Researcher: The target is a Stp1/IreP family PP2C-type Ser/Thr phosphatase from Bacillota.

Target sequence: MQWSARTSRGLVRPDNEDAWMVQAFSERVWLAMVADGIGGCEAGEVASSLAIKHCGEFILANYEKHMPQELLFKAIRYGNRKVLHAAAETGNVGMGTTLTAALVLEDESKIHIGHVGDSRAYLISRGQIRQITEDHSLAGELVRNGTITEEAAMRHPARNALTAALGTEMSVPIAIYEENLSPGDVVVLCTDGLTGLVNSKEIGEMTSMVGRKEVAQRFVDTANQRGGYDNVTVVLLWPDIEGAACG

Starting nanobody, numbered sequentially along the chain: QVQLQESGGGLVQPGGSLRLSCAASGLTVRILATGWFRQAPGKEREFVAMIYSSDGDTDYADSVKGRFTISRDNGKNTVYLQMDSLKPEDTAVYYCAAATRAYRPMYRPSDYDSWGQGTQVTVSS

The predicted pose of the binder on its target:
């Protein structure tokens, strides 16, 4: 595994309410997460940080006790309860966060993703980029049903309207994905501060053209050069996947 | 078990320089973040600087910005703290710390899993 991460407040927002984490459980088992906090008066920063903290702790304590899909579901449900409890204790109504968590099992050549909200996971494989996750947002629903294009969604007046967020209700819709990994594959986790300003084609192109040590900063710099209207966070993973033996 | 060994401490005059090293061994899981902390007598352990293993991104305490530089040796499990323009206020035991997780910020001792034994830095006035 090689990895890189960057976060920026952007040029407009007063605070950075995004969070990220990368965790190695072994040489061959890795967790990465991004979260985009929502709420006023630093409440989003608390929500995103708590979600990542509690989900990560649950996974660390239990990752050998459950199948990966069940583990991610239980961890995100646990994180949801912790953020909801904290919101109630502090009176921060509407406090919540997105969460996209990727568990990479290099020896199985697999990635498992748990997802709530409109942060994204992409797979770049054999020169092609594909979004793994579906956005839990009004604009995302309009794109999926054919009402608007992906380009129009980037400019839609309600482009930031979530249909699901962690920490706002006792029950949250949690999406679980499984993908096979090939040698040379790249996984990109990011918040909408990137994807609102840099489309999926550009993400794929920049990932292949820019060096591994530079690309995360290049994404942040590009988003900020295009207006920096939101917090921006990106995590890149280059899993170490053994190819078929040719000898 | 991860073992961290600090070296390079000593006695120096104000305005002088020292370079601390932190060598890691016994790795079963990769270190993703390495930090330096310091503790003066009768005080709490405080953050100095940290570096991520990914692409070498760093953070510094305000009190050391522009004077201290953290770096990592490519291909070796060694992290350095170059300390320039040393002041009597920098006198402390310096501890290396490491974590198998990375996030931002990592300014608290509780953000780290493993600790070295410390090396004494004394800046005599």
């Amino acid at each position: 595994m090689q990895w890189s991460a960057r976060t920026s407040r952007g040029l407009v927002r007063p605070d950075n309410e995004d969070a990220w984490m990368v965790q190695a459980f072994s040489e061959r088992v890795w967790l990465a997460m991004v979260a985009d906090g929502i709420g006023g008066c630093e409440a989003g920063e608390v929500a995103s940080s708590l979600a990542i903290k509690h989900c990560g702790e649950f996974i660390l304590a239990n990752y050998e006790k459950h199948m990966p899909q069940e583990l991610l579901f239980k961890a995100i449900r646990y994180g949801n309860r912790k953020v909801l409890h904290a919101a109630a204790e502090t009176g921060n109504v509407g406090m919540g966060t997105t969460l996209t968590a990727a568990l990479v099992l290099e020896d199985e050549s697999k990635i498992h993703i748990g997802h709530v909200g409109d942060s994204r996971a992409y797979l770049i494989s054999r020169g092609q980029i594909r979004q793994i996750t579906e956005d839990h947002s009004l604009a995302g629903e309009l794109v999926r049903n054919g009402t608007i294009t992906e380009e129009a969604a980037m400019r839609h007046p309600a482009r930031n309207a979530l249909t699901a967020a962690l920490g706002t209700e006792m029950s949250v819709p949690i999406a679980i994905y499984e993908e096979n990994l090939s040698p040379g594959d790249v996984v990109v986790l990011c918040t909408d501060g990137l994807t609102g300003l840099v489309n999926s084609k550009e993400i794929g192109e920049m990932t292949s053209m820019v060096g591994r040590k530079e690309v995360a900063q290049r994404f942040v710099d590009t988003a900020n050069q295009r207006g920096g209207y939101d917090n921006v966070t990106v995590v890149l993973l280059w899993p170490d996947i053994e190819g078929a033996a040719c000898g | 078990q991860v073992q961290l060994q600090e070296s390079g401490g000593g006695l120096v005059q104000p305005g002088g320089s020292l370079r601390l090293s932190c060598a890691a061994s016994g790795l079963t899981v990769r270190i993703l973040a390495t930090g330096w902390f310091r503790q003066a007598p009768g005080k709490e352990r405080e953050f100095v600087a940290m570096i991520y293993s990914s692409d070498g991104d760093t953070d510094y305490a305000d009190s050391v910005k522009g004077r201290f530089t953290i770096s990592r040796d490519n291909g070796k499990n060694t992290v350095y703290l170059q300390m320039d323009s040393l002041k009597p206020e920098d006198t402390a035991v310096y501890y290396c710390a490491a974590a198998t997780r990375a996030y931002r910020p990592m300014y608290r001792p509780s953000d780290y899993d493993s600790w070295g034994q410390g090396t004494q830095v004394t800046v005599s006035s």

Modeller: All the structures and changes in binding here come from prediction, not measurement.

Researcher: What does T100Y+Y103E, in the nanobody's CDR3, do in the first round?

Modeller: It scores level with the starting design, which remains the working design. T100 hydrogen-bonds to the target's Q23 and pairs backbone to backbone with A24, and Y100 keeps only the backbone pairing. Y103 rests against the target's M21, whereas E103 just grazes W20. Those lost contacts seem dispensable, though the two substitutions could be offsetting each other.

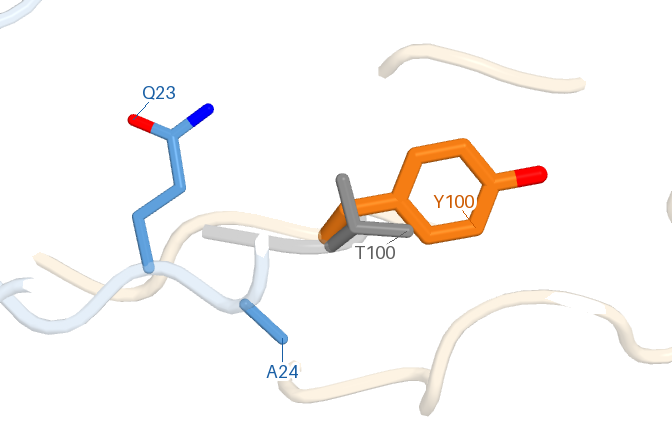
T100Y beside the target's Q23 and A24, with the old side chain gray, the new one orange and target residues blue. These views use one predicted model apiece and draw its polar contacts as dashes; the text follows the consensus of the predictions, so the two can differ.

Researcher: What about V29I, in CDR1?

Modeller: Predicted binding is essentially unchanged, so valine stays. Both side chains lie against the target's A24 and F25, and isoleucine's extra carbon appears to find nothing new to touch.

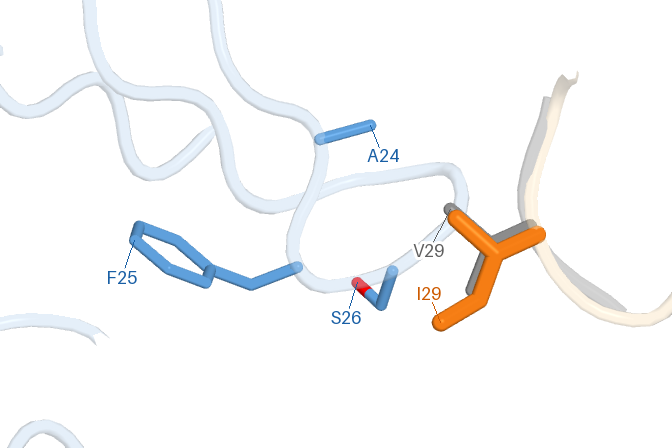
V29I with the target's A24, F25 and S26.

Researcher: And S54G in CDR2 together with R101I in CDR3?

Modeller: S54G+R101I is predicted to bind more tightly and becomes the working design. R101 lies against the target's Q23, while I101 reaches M21 as well, a plausible hydrophobic partner. S54 leans on the target's W3, which G54 hardly meets, and the binder's neighbouring D55 gains contact with the target's S4. Removing the serine side chain may let CDR2 settle closer, but this round cannot divide the credit between the substitutions.

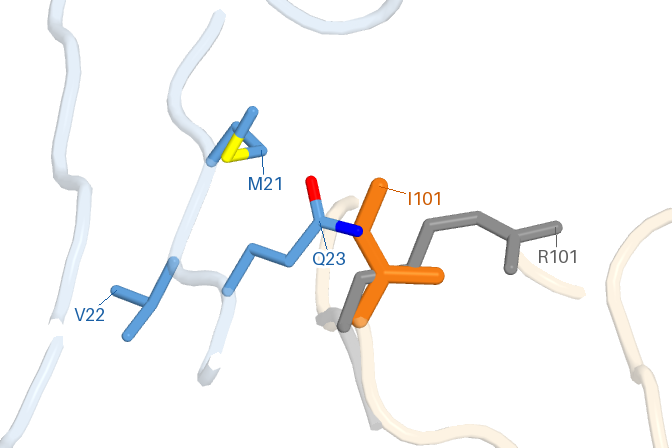
R101I with the target's M21, V22 and Q23.

Researcher: How does R30Y+G54W fare?

Modeller: It scores far below the working design and is dropped. R30, in CDR1, had a salt bridge to the target's E27, a hydrogen bond to the M1 backbone and contact with W30. Tyrosine lacks the charge for that bridge, and tryptophan at 54 may crowd the target's W3. The variant cannot be placed reliably on the target, so its contacts are unknown and either substitution could be responsible.

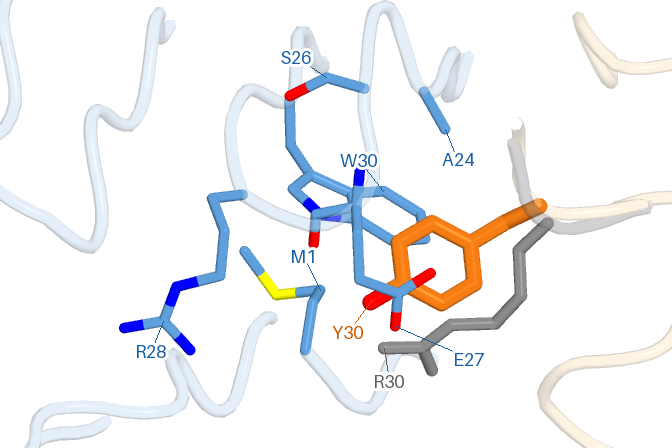
R30Y near the target's M1, E27 and W30, with the variant laid onto the earlier design's pose.

Researcher: What happens with I101T?

Modeller: The score hardly moves, and I101 is kept. Threonine preserves the contacts with the target's M21 and Q23 and adds a hydrogen bond to Q23. Both side chains branch close to the backbone, so compact shape may matter more here than polarity. A new hydrogen bond need not be a net gain, since its partners must give up bonds to water.

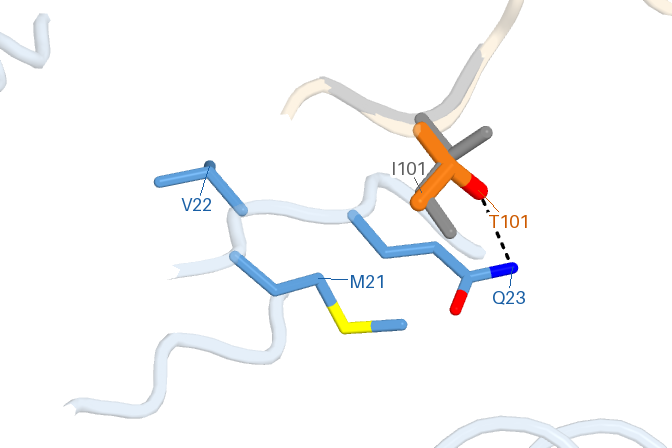
I101T with the target's M21, V22 and Q23.

Researcher: What does G54R do?

Modeller: It is predicted to destabilize the complex severely, so it is set aside. The nanobody adopts a different pose, in which R54 brushes the target's A24 instead of lying near W3 as the glycine did. I infer that the original arrangement cannot easily accommodate a long, charged side chain there.

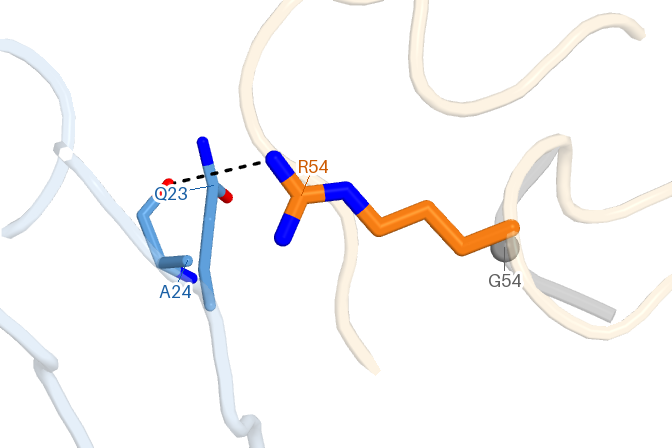
G54R near the target's Q23 and A24, with the old binder laid onto the new pose.

Researcher: And G54A?

Modeller: This variant is predicted to bind much more weakly, and G54 stays. Alanine makes fuller contact with the target's W3, but the binder's Y52 loses W3, D55 no longer nestles against S4, and V29 loses F25. Even a methyl group may push the loop out of place, or the loop may favor a backbone shape that comes easily to glycine. The starting design does accommodate serine, so a side chain here seems costly rather than impossible.

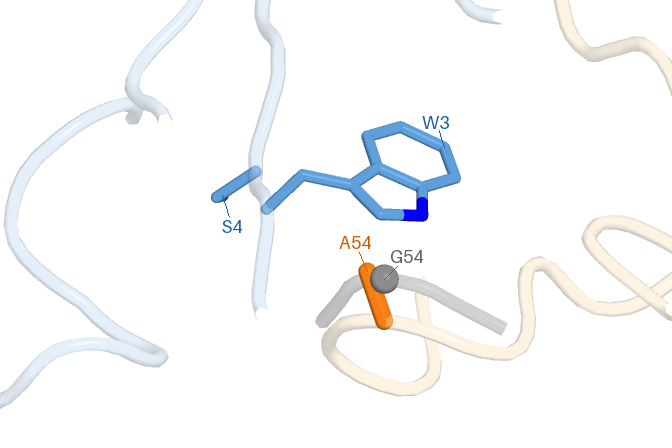
G54A with the target's W3 and S4.

Researcher: Back in CDR1, what about V29F?

Modeller: V29F is predicted to stabilize the complex and joins S54G+R101I in the working design. Valine at this stage touches the target's A24, F25 and S26, whereas phenylalanine lies further along, against S26 and E27 where the strand gives way to a loop. The binder's R30 loses its contacts with M1, E27 and W30. Meanwhile D55 gains a backbone hydrogen bond with the target's W3, and R104 in CDR3 reaches T7. The broad ring may seat the whole nanobody a little differently, and R30's salt bridge appears expendable in that arrangement.

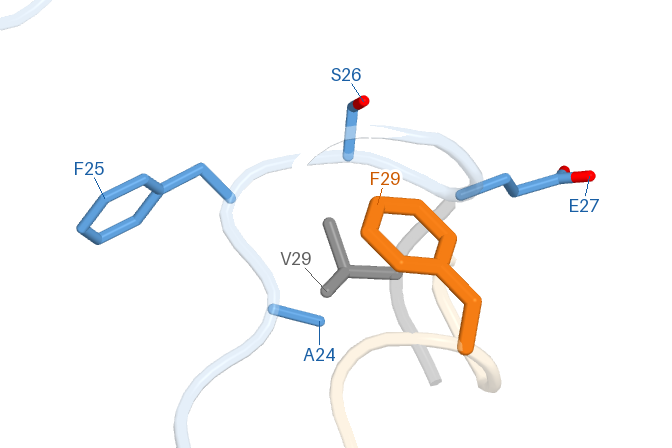
V29F with the target's A24, F25, S26 and E27.

Researcher: What is the result of D55G+A102G?

Modeller: The pair falls far below the working design in score and is not kept. D55 forms a salt bridge with the target's R6, hydrogen-bonds to S4 and touches K213, so its negative charge sits among basic and polar partners. A102, in CDR3, tucks against the target's W3 and W20. The glycines keep only the backbone hydrogen bonds, to W3 and V22 respectively, and a new bond from the binder's S53 to W3 does not compensate. Lost side-chain contacts or floppier loops could explain this, with neither substitution singled out.

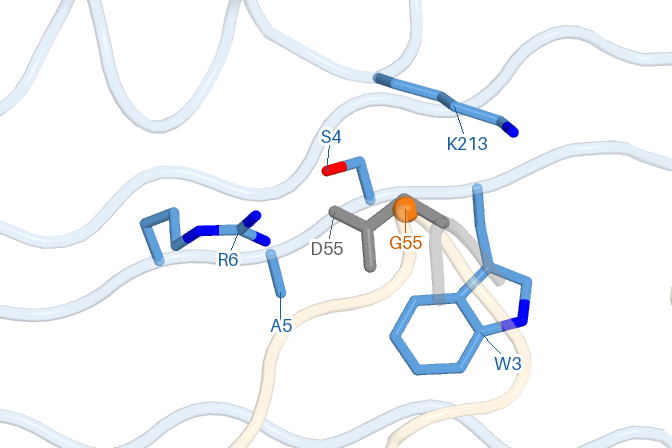
D55G with the target's W3, S4, R6 and K213.

Researcher: And T100V?

Modeller: It scores about even with the working design, so threonine remains. By now T100 only skims the target's V22, Q23 and A24, and the similarly shaped valine skims V22 and Q23. The hydroxyl seems to contribute little. D55's backbone bond to W3 also disappears, at no evident cost.

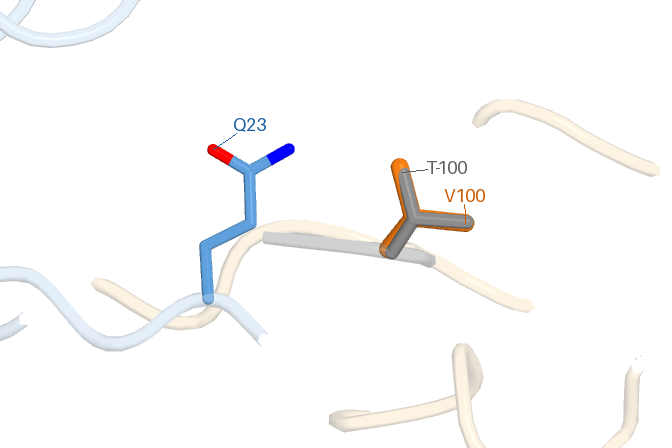
T100V beside the target's Q23.

Researcher: How about F29M+R104Y?

Modeller: Weaker binding is predicted, and the working design stands. M29 gives up phenylalanine's hold on the target's S26 and E27, making only glancing contact with Q23, A24 and F25. Y104 touches T7 and W20 just as arginine does, while the binder's I101 loses M21. A flexible methionine may be a poor replacement for the rigid ring, though the tyrosine could contribute too.

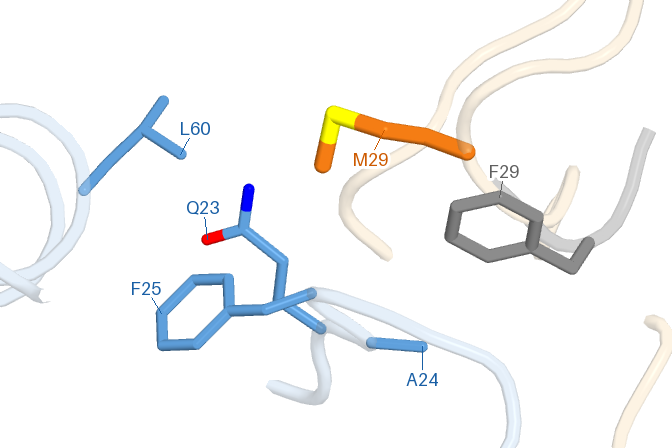
F29M near the target's Q23, A24 and F25, with the old binder laid onto the new pose.

Researcher: What comes of F29S+I101Q?

Modeller: The complex is predicted to be strongly destabilized, so neither is adopted. S29 keeps the target's E27 but loses S26, and Q101 keeps Q23 but loses M21. The binder's R30 moves against A24 and S26 and hydrogen-bonds to the F25 backbone, while R104 loses T7 and D55 loses its backbone bond to W3. Giving up nonpolar surface at both positions is a plausible cause, with the share of each unknown.

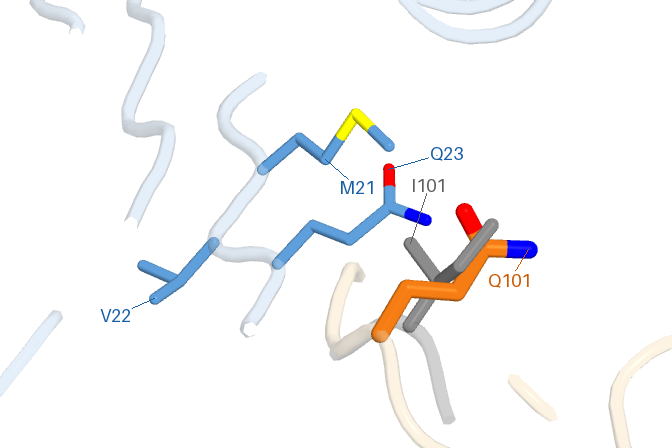
I101Q with the target's M21, V22 and Q23.

Researcher: What about G54M+A102Y?

Modeller: It scores far below the working design and is discarded. No dependable placement emerges, so there are no new contacts to read. Previously, G54 lay just beside the target's W3, and A102 fitted against W3 and W20 while pairing with the V22 backbone. Both sites may lack room, but alanine alone at 54 is already very costly, so this says little about tyrosine at 102.

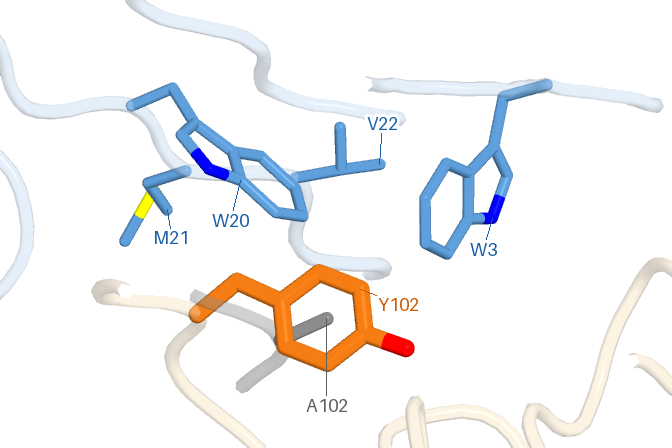
A102Y with the target's W3, W20, M21 and V22.

Researcher: And D57E, in CDR2?

Modeller: Predicted binding stays about the same, and D57 is retained. Either acid lies against the target's R6 and forms a salt bridge with it. The flexible arginine presumably adjusts to the extra length.

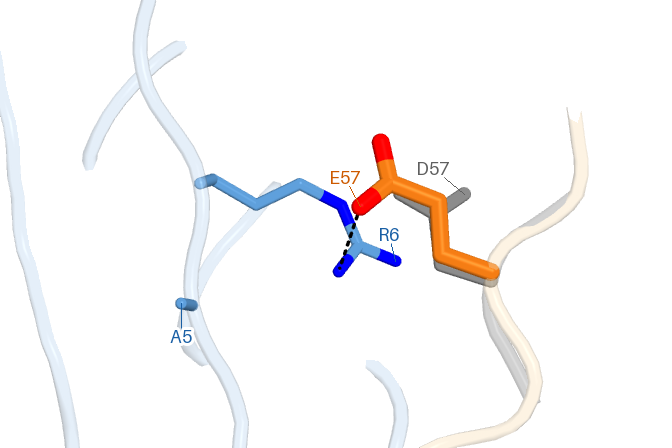
D57E with the target's A5 and R6.

Researcher: Which design is best overall?

Modeller: The one carrying V29F+S54G+R101I, which scores far above the start and has a confidently predicted interface.

Its sequence: QVQLQESGGGLVQPGGSLRLSCAASGLTFRILATGWFRQAPGKEREFVAMIYSGDGDTDYADSVKGRFTISRDNGKNTVYLQMDSLKPEDTAVYYCAAATIAYRPMYRPSDYDSWGQGTQVTVSS

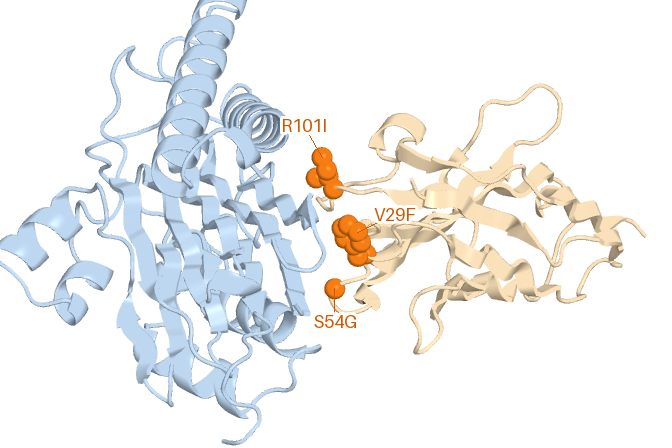
The whole final complex, with the target pale blue, the binder pale orange and side chains that differ from the start as orange spheres.

Researcher: So what does this target want from a binder?

Modeller: The predictions favor a close fit around the target's W3 and W20, met by the binder's aromatic Y52 and small A102, with R104 against W20 and T7. L32 covers V22, Q23 and W30, although neither it nor Y52 is ever varied. Acids at 55 and 57 face the target's R6, with aspartate or glutamate serving at 57. A compact, branched residue at 101, isoleucine or threonine, suits M21 and Q23, and phenylalanine at 29 outscores valine by the S26 and E27 edge. Position 100 looks tolerant, as does 103 on weaker evidence.

The clearest thing to avoid is replacing glycine at 54, where even alanine is heavily penalized. On the evidence of paired substitutions only, the predictions also disfavor stripping the side chains from 55 and 102, or trading away the ring at 29 along with I101 or R104.